The target is a PcfB family protein from Lachnospiraceae.

Target sequence: MAEKKQGREIAFVETYDEAVKKTIEKAFLKHGVSYLIKVDKVRDMKKGRFESKMKYSFHINRFQEDEAKAAMDEKSLDEGSVNYLV

Starting binder: GEEEEEEEEVNVRIVSLDDDSSSRRISIRRGDLMDFLAAVKEKLGKAMRLEEDEEDGEKYYVLIVDVKLKAIEAVFLEFQEEGLIKIVEESQ

All structures and outcomes here are computed predictions, plausible but unverified by experiment.

Is this binder improved by D20G/A38D/L50A?

Result: It appears so, and these substitutions are carried forward. In the binder's second helix, Asp38 adds a hydrogen bond to target Asn61. In its third strand, Ala50 gives up leucine's contact with target Leu36 but keeps the backbone bonds to Tyr35 and Ile37. The pose shifts, bringing binder Leu33 and Leu37 against Leu36, perhaps helped by the smaller alanine. Loop residue Gly20 has no lasting contact, and no substitution can be credited alone.

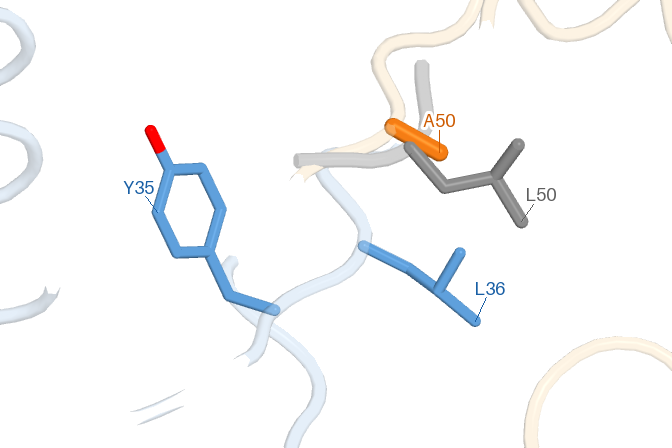
L50A beside target Tyr35 and Leu36, with the old side chain gray, the new one orange and target residues blue. Each close-up shows one of several predicted models, with close polar atoms joined by dashes; the text counts only contacts that most of the models share.

Does E3Y/M34E/L37I compromise binding?

Result: Yes, severely, by prediction: the candidate cannot be placed reliably. In the binder's second helix, Met34 lay against target Glu9, Leu36, Ile60 and Asn61, and Leu37 against Tyr35 and Leu36. Glutamate at 34 would put charge beside hydrophobic residues and another acid, a plausible but unisolated cause. Binder Glu3 had no lasting contact.

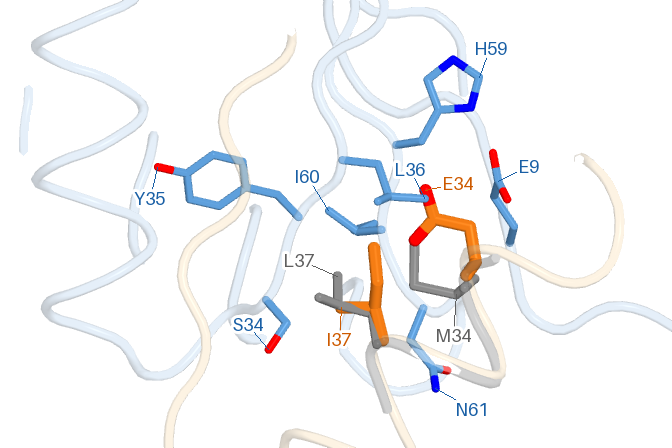
M34E/L37I overlaid on the earlier pose, near target Glu9, Tyr35, Leu36, Ile60 and Asn61.

Is E6M a help, a hindrance or neither?

Result: A predicted help, and it joins the best design so far. Glu6, in the binder's first helix, sat near the like charge of target Glu9. Neutral methionine only grazes that residue, so the gain probably comes from relieving repulsion. It comes despite a lost hydrogen bond from binder Lys41 to target Gln64.

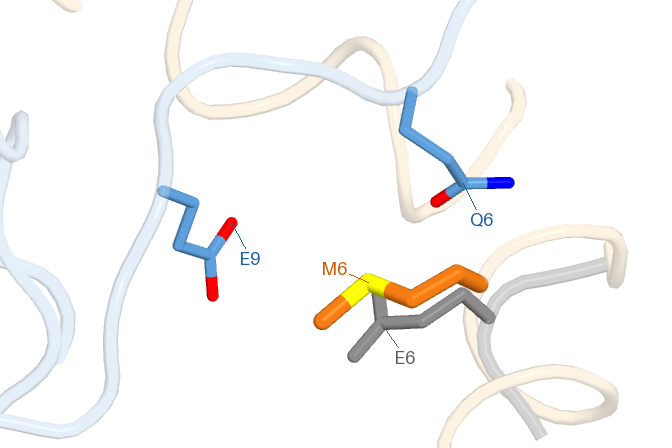
E6M near target Gln6 and Glu9.

Is the binder improved by R49K?

Result: It appears not; predicted binding hardly changes, and arginine stays. On the binder's third strand, lysine keeps arginine's contact with target Tyr35. It adds a salt bridge to target Glu25 but also approaches positive Lys21, and the two effects may cancel.

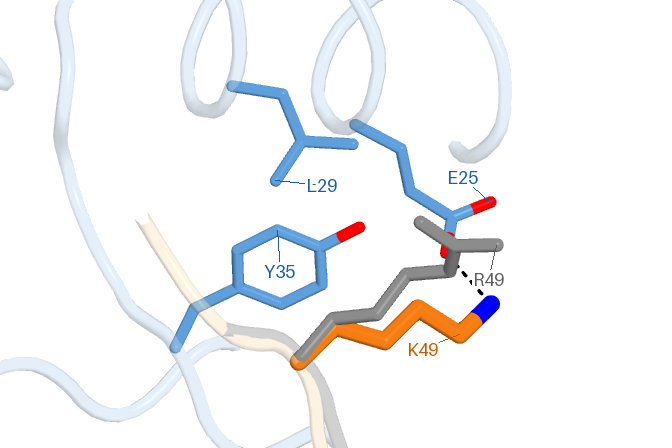
R49K with target Glu25, Leu29 and Tyr35.

Tell me if M6K/K41N/E52K compromises binding.

Result: Yes, predicted binding falls sharply, leaving no dependable pose. Binder Met6 and Lys41 made only glancing contacts, whereas Glu52, on the third strand, hydrogen-bonded to the backbone of target Ile37 and Val39 and lay against Lys38. A lysine there could repel Lys38, although target Asp40 is also close, so the cause is uncertain.

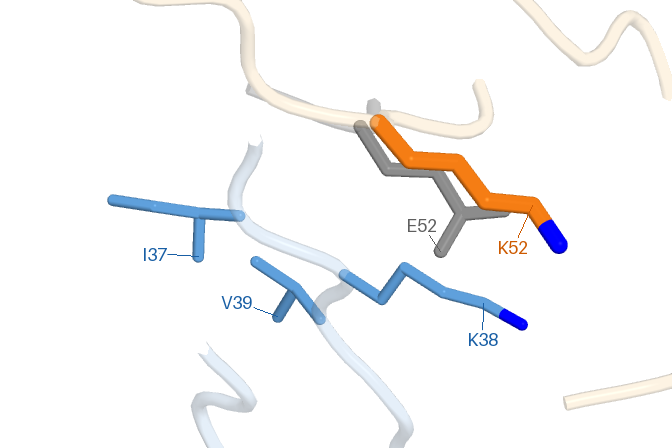
E52K with target Ile37, Lys38 and Val39.

What is your verdict on R29Q/K41H/Y61E?

Result: A major hindrance in the prediction, with no trustworthy placement. The replaced binder residues only brushed the target: Arg29 at Lys4 and Lys5, Lys41 at Gly32, Ser34 and Gln64, and Tyr61 at Leu36 through Lys38. Such light contacts do not explain the loss, though exchanging an aromatic ring for a charge could unsettle the binder's fourth strand.

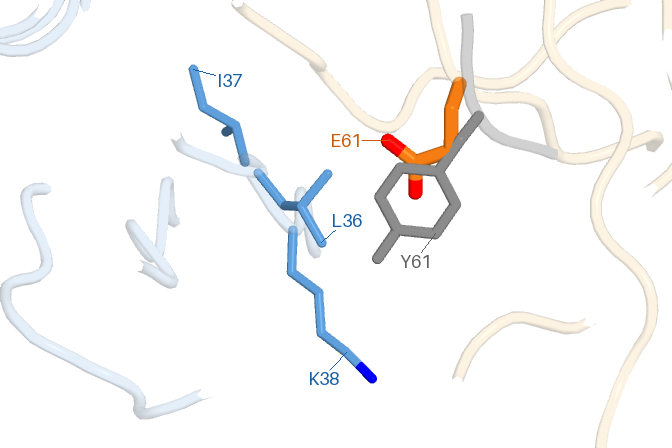
Y61E with target Leu36, Ile37 and Lys38.

Does A47V/E52G/L84S improve the binder?

Result: It appears not; predicted binding is much worse. Binder Gly52 keeps the backbone pairing with target Ile37 but loses Lys38 and Val39, and glycine generally weakens strands. In the preceding loop, Val47 trades target Val33 for Leu29 and Ser34, while binder Met34 and Leu37 lose contacts. Position 84 has no lasting contact either way.

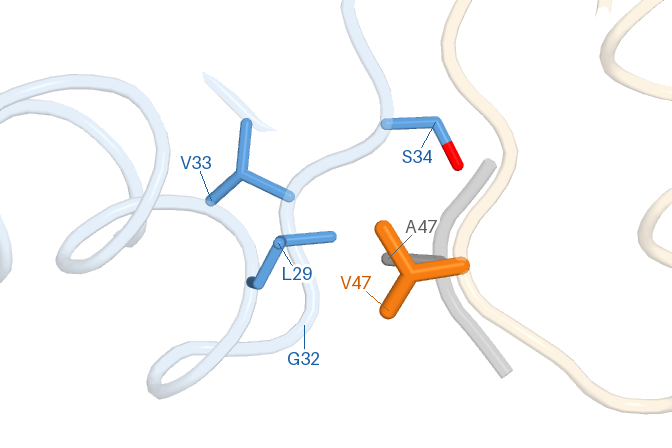
A47V with target Leu29, Gly32, Val33 and Ser34.

Does R49A compromise binding?

Result: No, predicted binding is intact, though no better, so the substitution is not kept. Binder Ala49 still touches target Tyr35, suggesting that neither length nor positive charge is needed here.

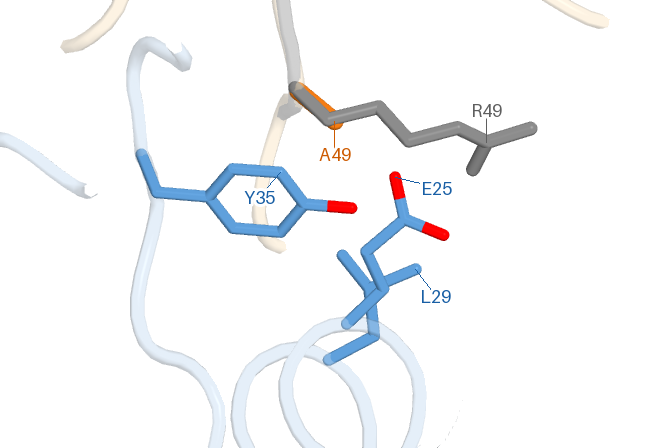
R49A with target Glu25, Leu29 and Tyr35.

Would you call E8R/A47P/S91E a help, a hindrance or neither?

Result: A predicted hindrance. Binder Pro47 keeps alanine's contacts with target Gly32 and Val33 and adds Leu29, while positions 8 and 91 have no lasting contact. However, binder Arg30 loses its salt bridge to target Glu9, and Met34 leaves target Leu36. A stiffer loop may displace the second helix, but proline is not tested alone.

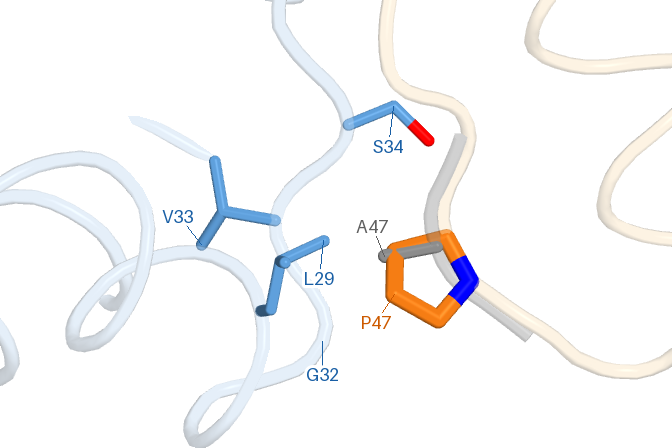
A47P with target Leu29, Gly32, Val33 and Ser34.

Is the binder improved by E5G/A47G/S91E?

Result: It appears not; predicted binding worsens greatly. Without alanine's methyl group, binder Gly47 only skims the target around Gly32 and Val33. Gly5 loses a faint contact with target Lys38, and Glu91 makes no lasting one. The glycines may also loosen the binder's loop and first helix.

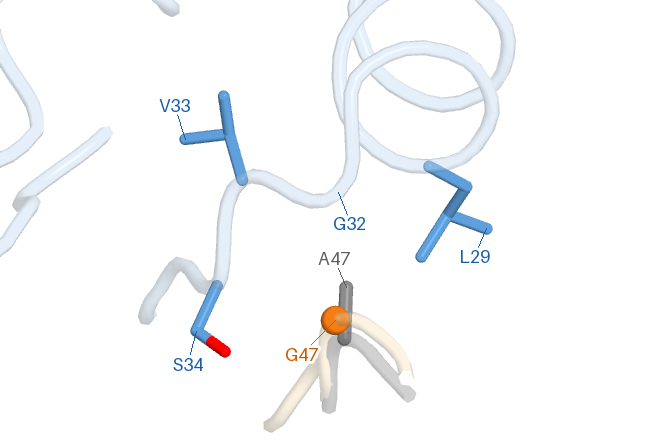
A47G with target Leu29, Gly32, Val33 and Ser34.

Tell me whether E5K/R30I/E51F compromises binding.

Result: Yes, predicted binding is badly compromised. Binder Ile30 cannot replace arginine's salt bridge to target Glu9. On the third strand, Phe51 forfeits glutamate's bridge to target Lys21 and only grazes Ile37, while binder Lys5 loses a faint contact with Lys38. The lost charge pairs are a likely cause, alongside contacts shed by binder Met34 and Leu37.

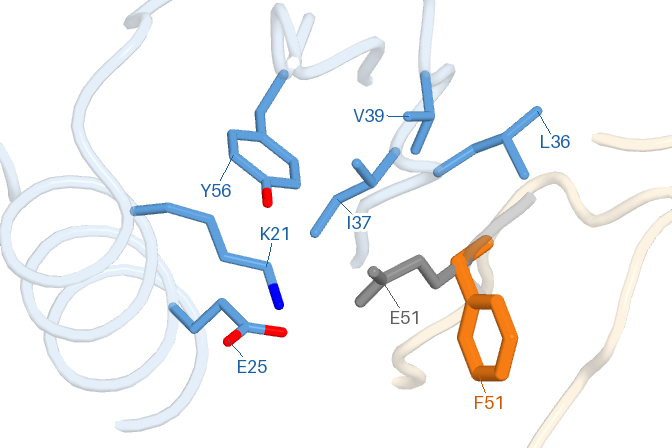
E51F with target Lys21, Glu25, Leu36 and Ile37.

Could you give me your verdict on E82A?

Result: Neither help nor hindrance, by prediction, and it is not kept. Glu82, in the binder's third helix, only brushed target Met1, so alanine probably has little to lose.

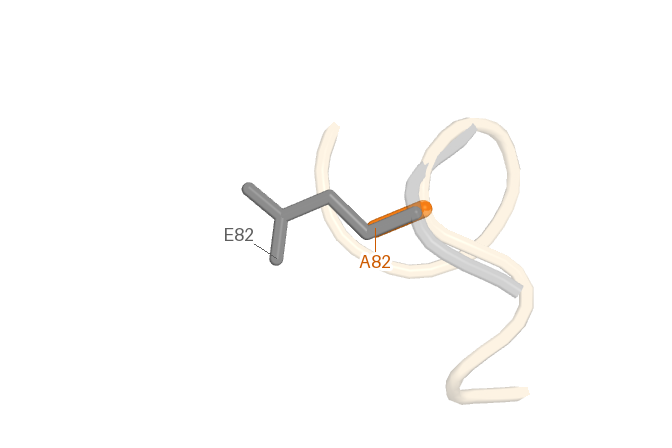
E82A, with no target residue near enough to draw.

Is the binder improved by D38V/K41I/E52Q?

Result: It appears not; predicted binding drops steeply. In the binder's second helix, Val38 cannot make aspartate's hydrogen bond to target Asn61, and although Ile41 settles against target Ser34, binder Met34 and Leu37 both leave Leu36. Binder Gln52 preserves glutamate's hydrogen bonds and packing, which points tentatively to the helix substitutions.

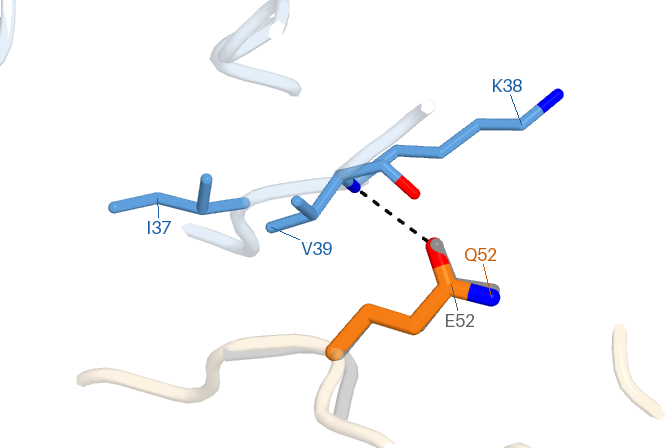
E52Q with target Ile37, Lys38 and Val39.

Does R30T/A47R/Y61D compromise binding?

Result: Yes, heavily in the model, which finds no convincing pose. Binder Thr30 cannot form arginine's salt bridge to target Glu9, and Arg47 may crowd the spot where alanine met target Gly32 and Val33. Asp61 again puts an acid in place of the fourth strand's tyrosine. Any of these could contribute.

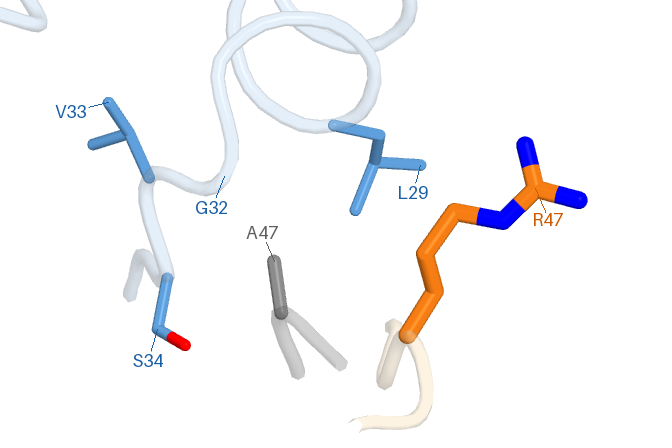
A47R overlaid on the earlier pose, near target Leu29, Gly32, Val33 and Ser34.

Is R49Y/E51P/Y61F a help, a hindrance or neither?

Result: A hindrance to predicted binding, even though binder Tyr49 adds contact with target Leu29 and Phe61 rests on target Leu36. Binder Pro51 still touches target Ile37 but loses the salt bridge to Lys21. Proline may also distort the pairing strand, making it the likeliest suspect.

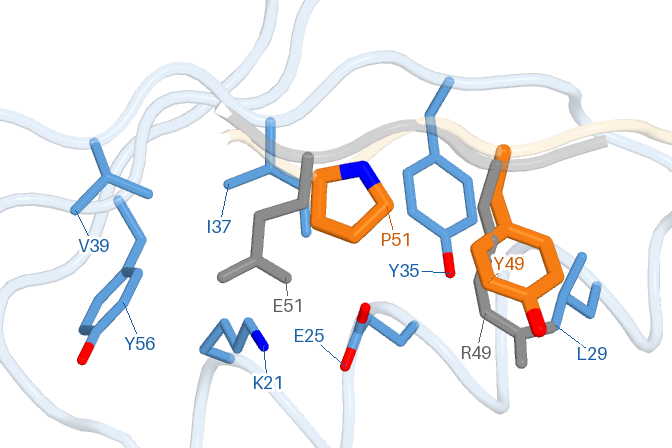
R49Y/E51P with target Lys21, Leu29, Tyr35 and Ile37.

Is the binder improved by L33Y?

Result: It appears not; this single substitution greatly weakens predicted binding. Leu33, in the binder's second helix, lay against target Leu36, but tyrosine makes no lasting contact, and binder Met34 and Leu37 lose Leu36 too. The larger ring apparently does not fit this hydrophobic cluster.

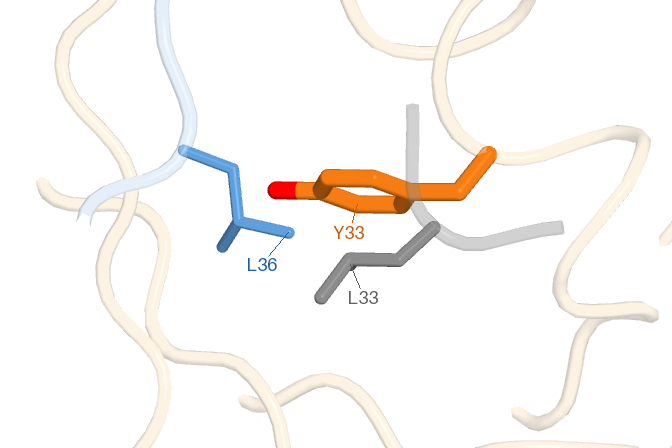
L33Y beside target Leu36.

Tell me if L37S compromises binding.

Result: Yes, predicted binding suffers greatly. Binder Leu37, on the same helix, covered target Ser34, Tyr35 and Leu36, while small, polar serine only brushes Ser34. Binder Met34 also loses Leu36, and Lys59 its salt bridge to target Asp40, suggesting that this leucine steadies the wider interface.

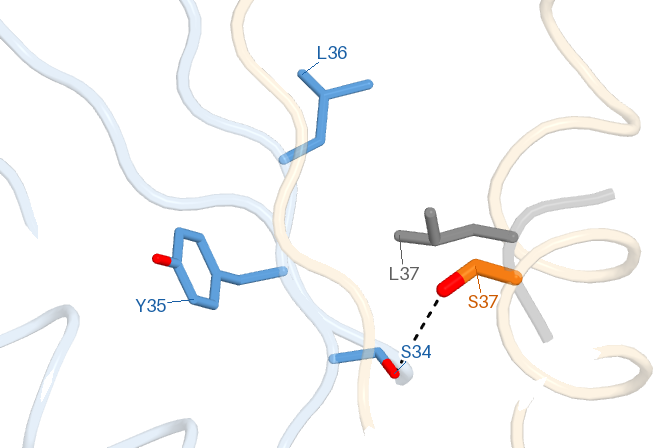
L37S with target Ser34, Tyr35 and Leu36.

Which design is best overall?

The predictions favor the one carrying E6M/D20G/A38D/L50A, whose interface is modelled with confidence: GEEEEMEEEVNVRIVSLDDGSSSRRISIRRGDLMDFLDAVKEKLGKAMRAEEDEEDGEKYYVLIVDVKLKAIEAVFLEFQEEGLIKIVEESQ

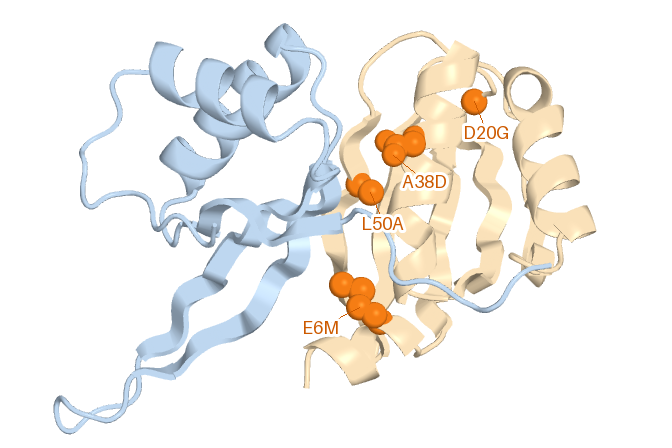
The final complex, target pale blue and binder pale orange, with side chains that differ from the start as orange spheres.

What does this target want from a binder?

The predictions favor a strand that pairs with the target's backbone at Tyr35 and Ile37, through binder Met48, Ala50 and Glu52, beside a helix that covers target Leu36 with binder Leu33, Met34 and Leu37. The two leucines have the clearest support: a bulky aromatic at 33 or a small polar residue at 37 is costly on its own.

Around that core, the favored design matches polar partners: binder Arg30 with target Glu9, Asp35 with Arg8, Asp38 with Asn61, Glu51 with Lys21, and Lys59 with Asp40. None is tested in isolation. Position 6 does better with methionine than with an acid near target Glu9, while positions 49 and 82 tolerate alanine.

Combined substitutions, which give less certain evidence, suggest keeping alanine at binder position 47 and avoiding acids at 34 and 61, proline or glycine in the pairing strand, and anything that draws the helix away from target Leu36.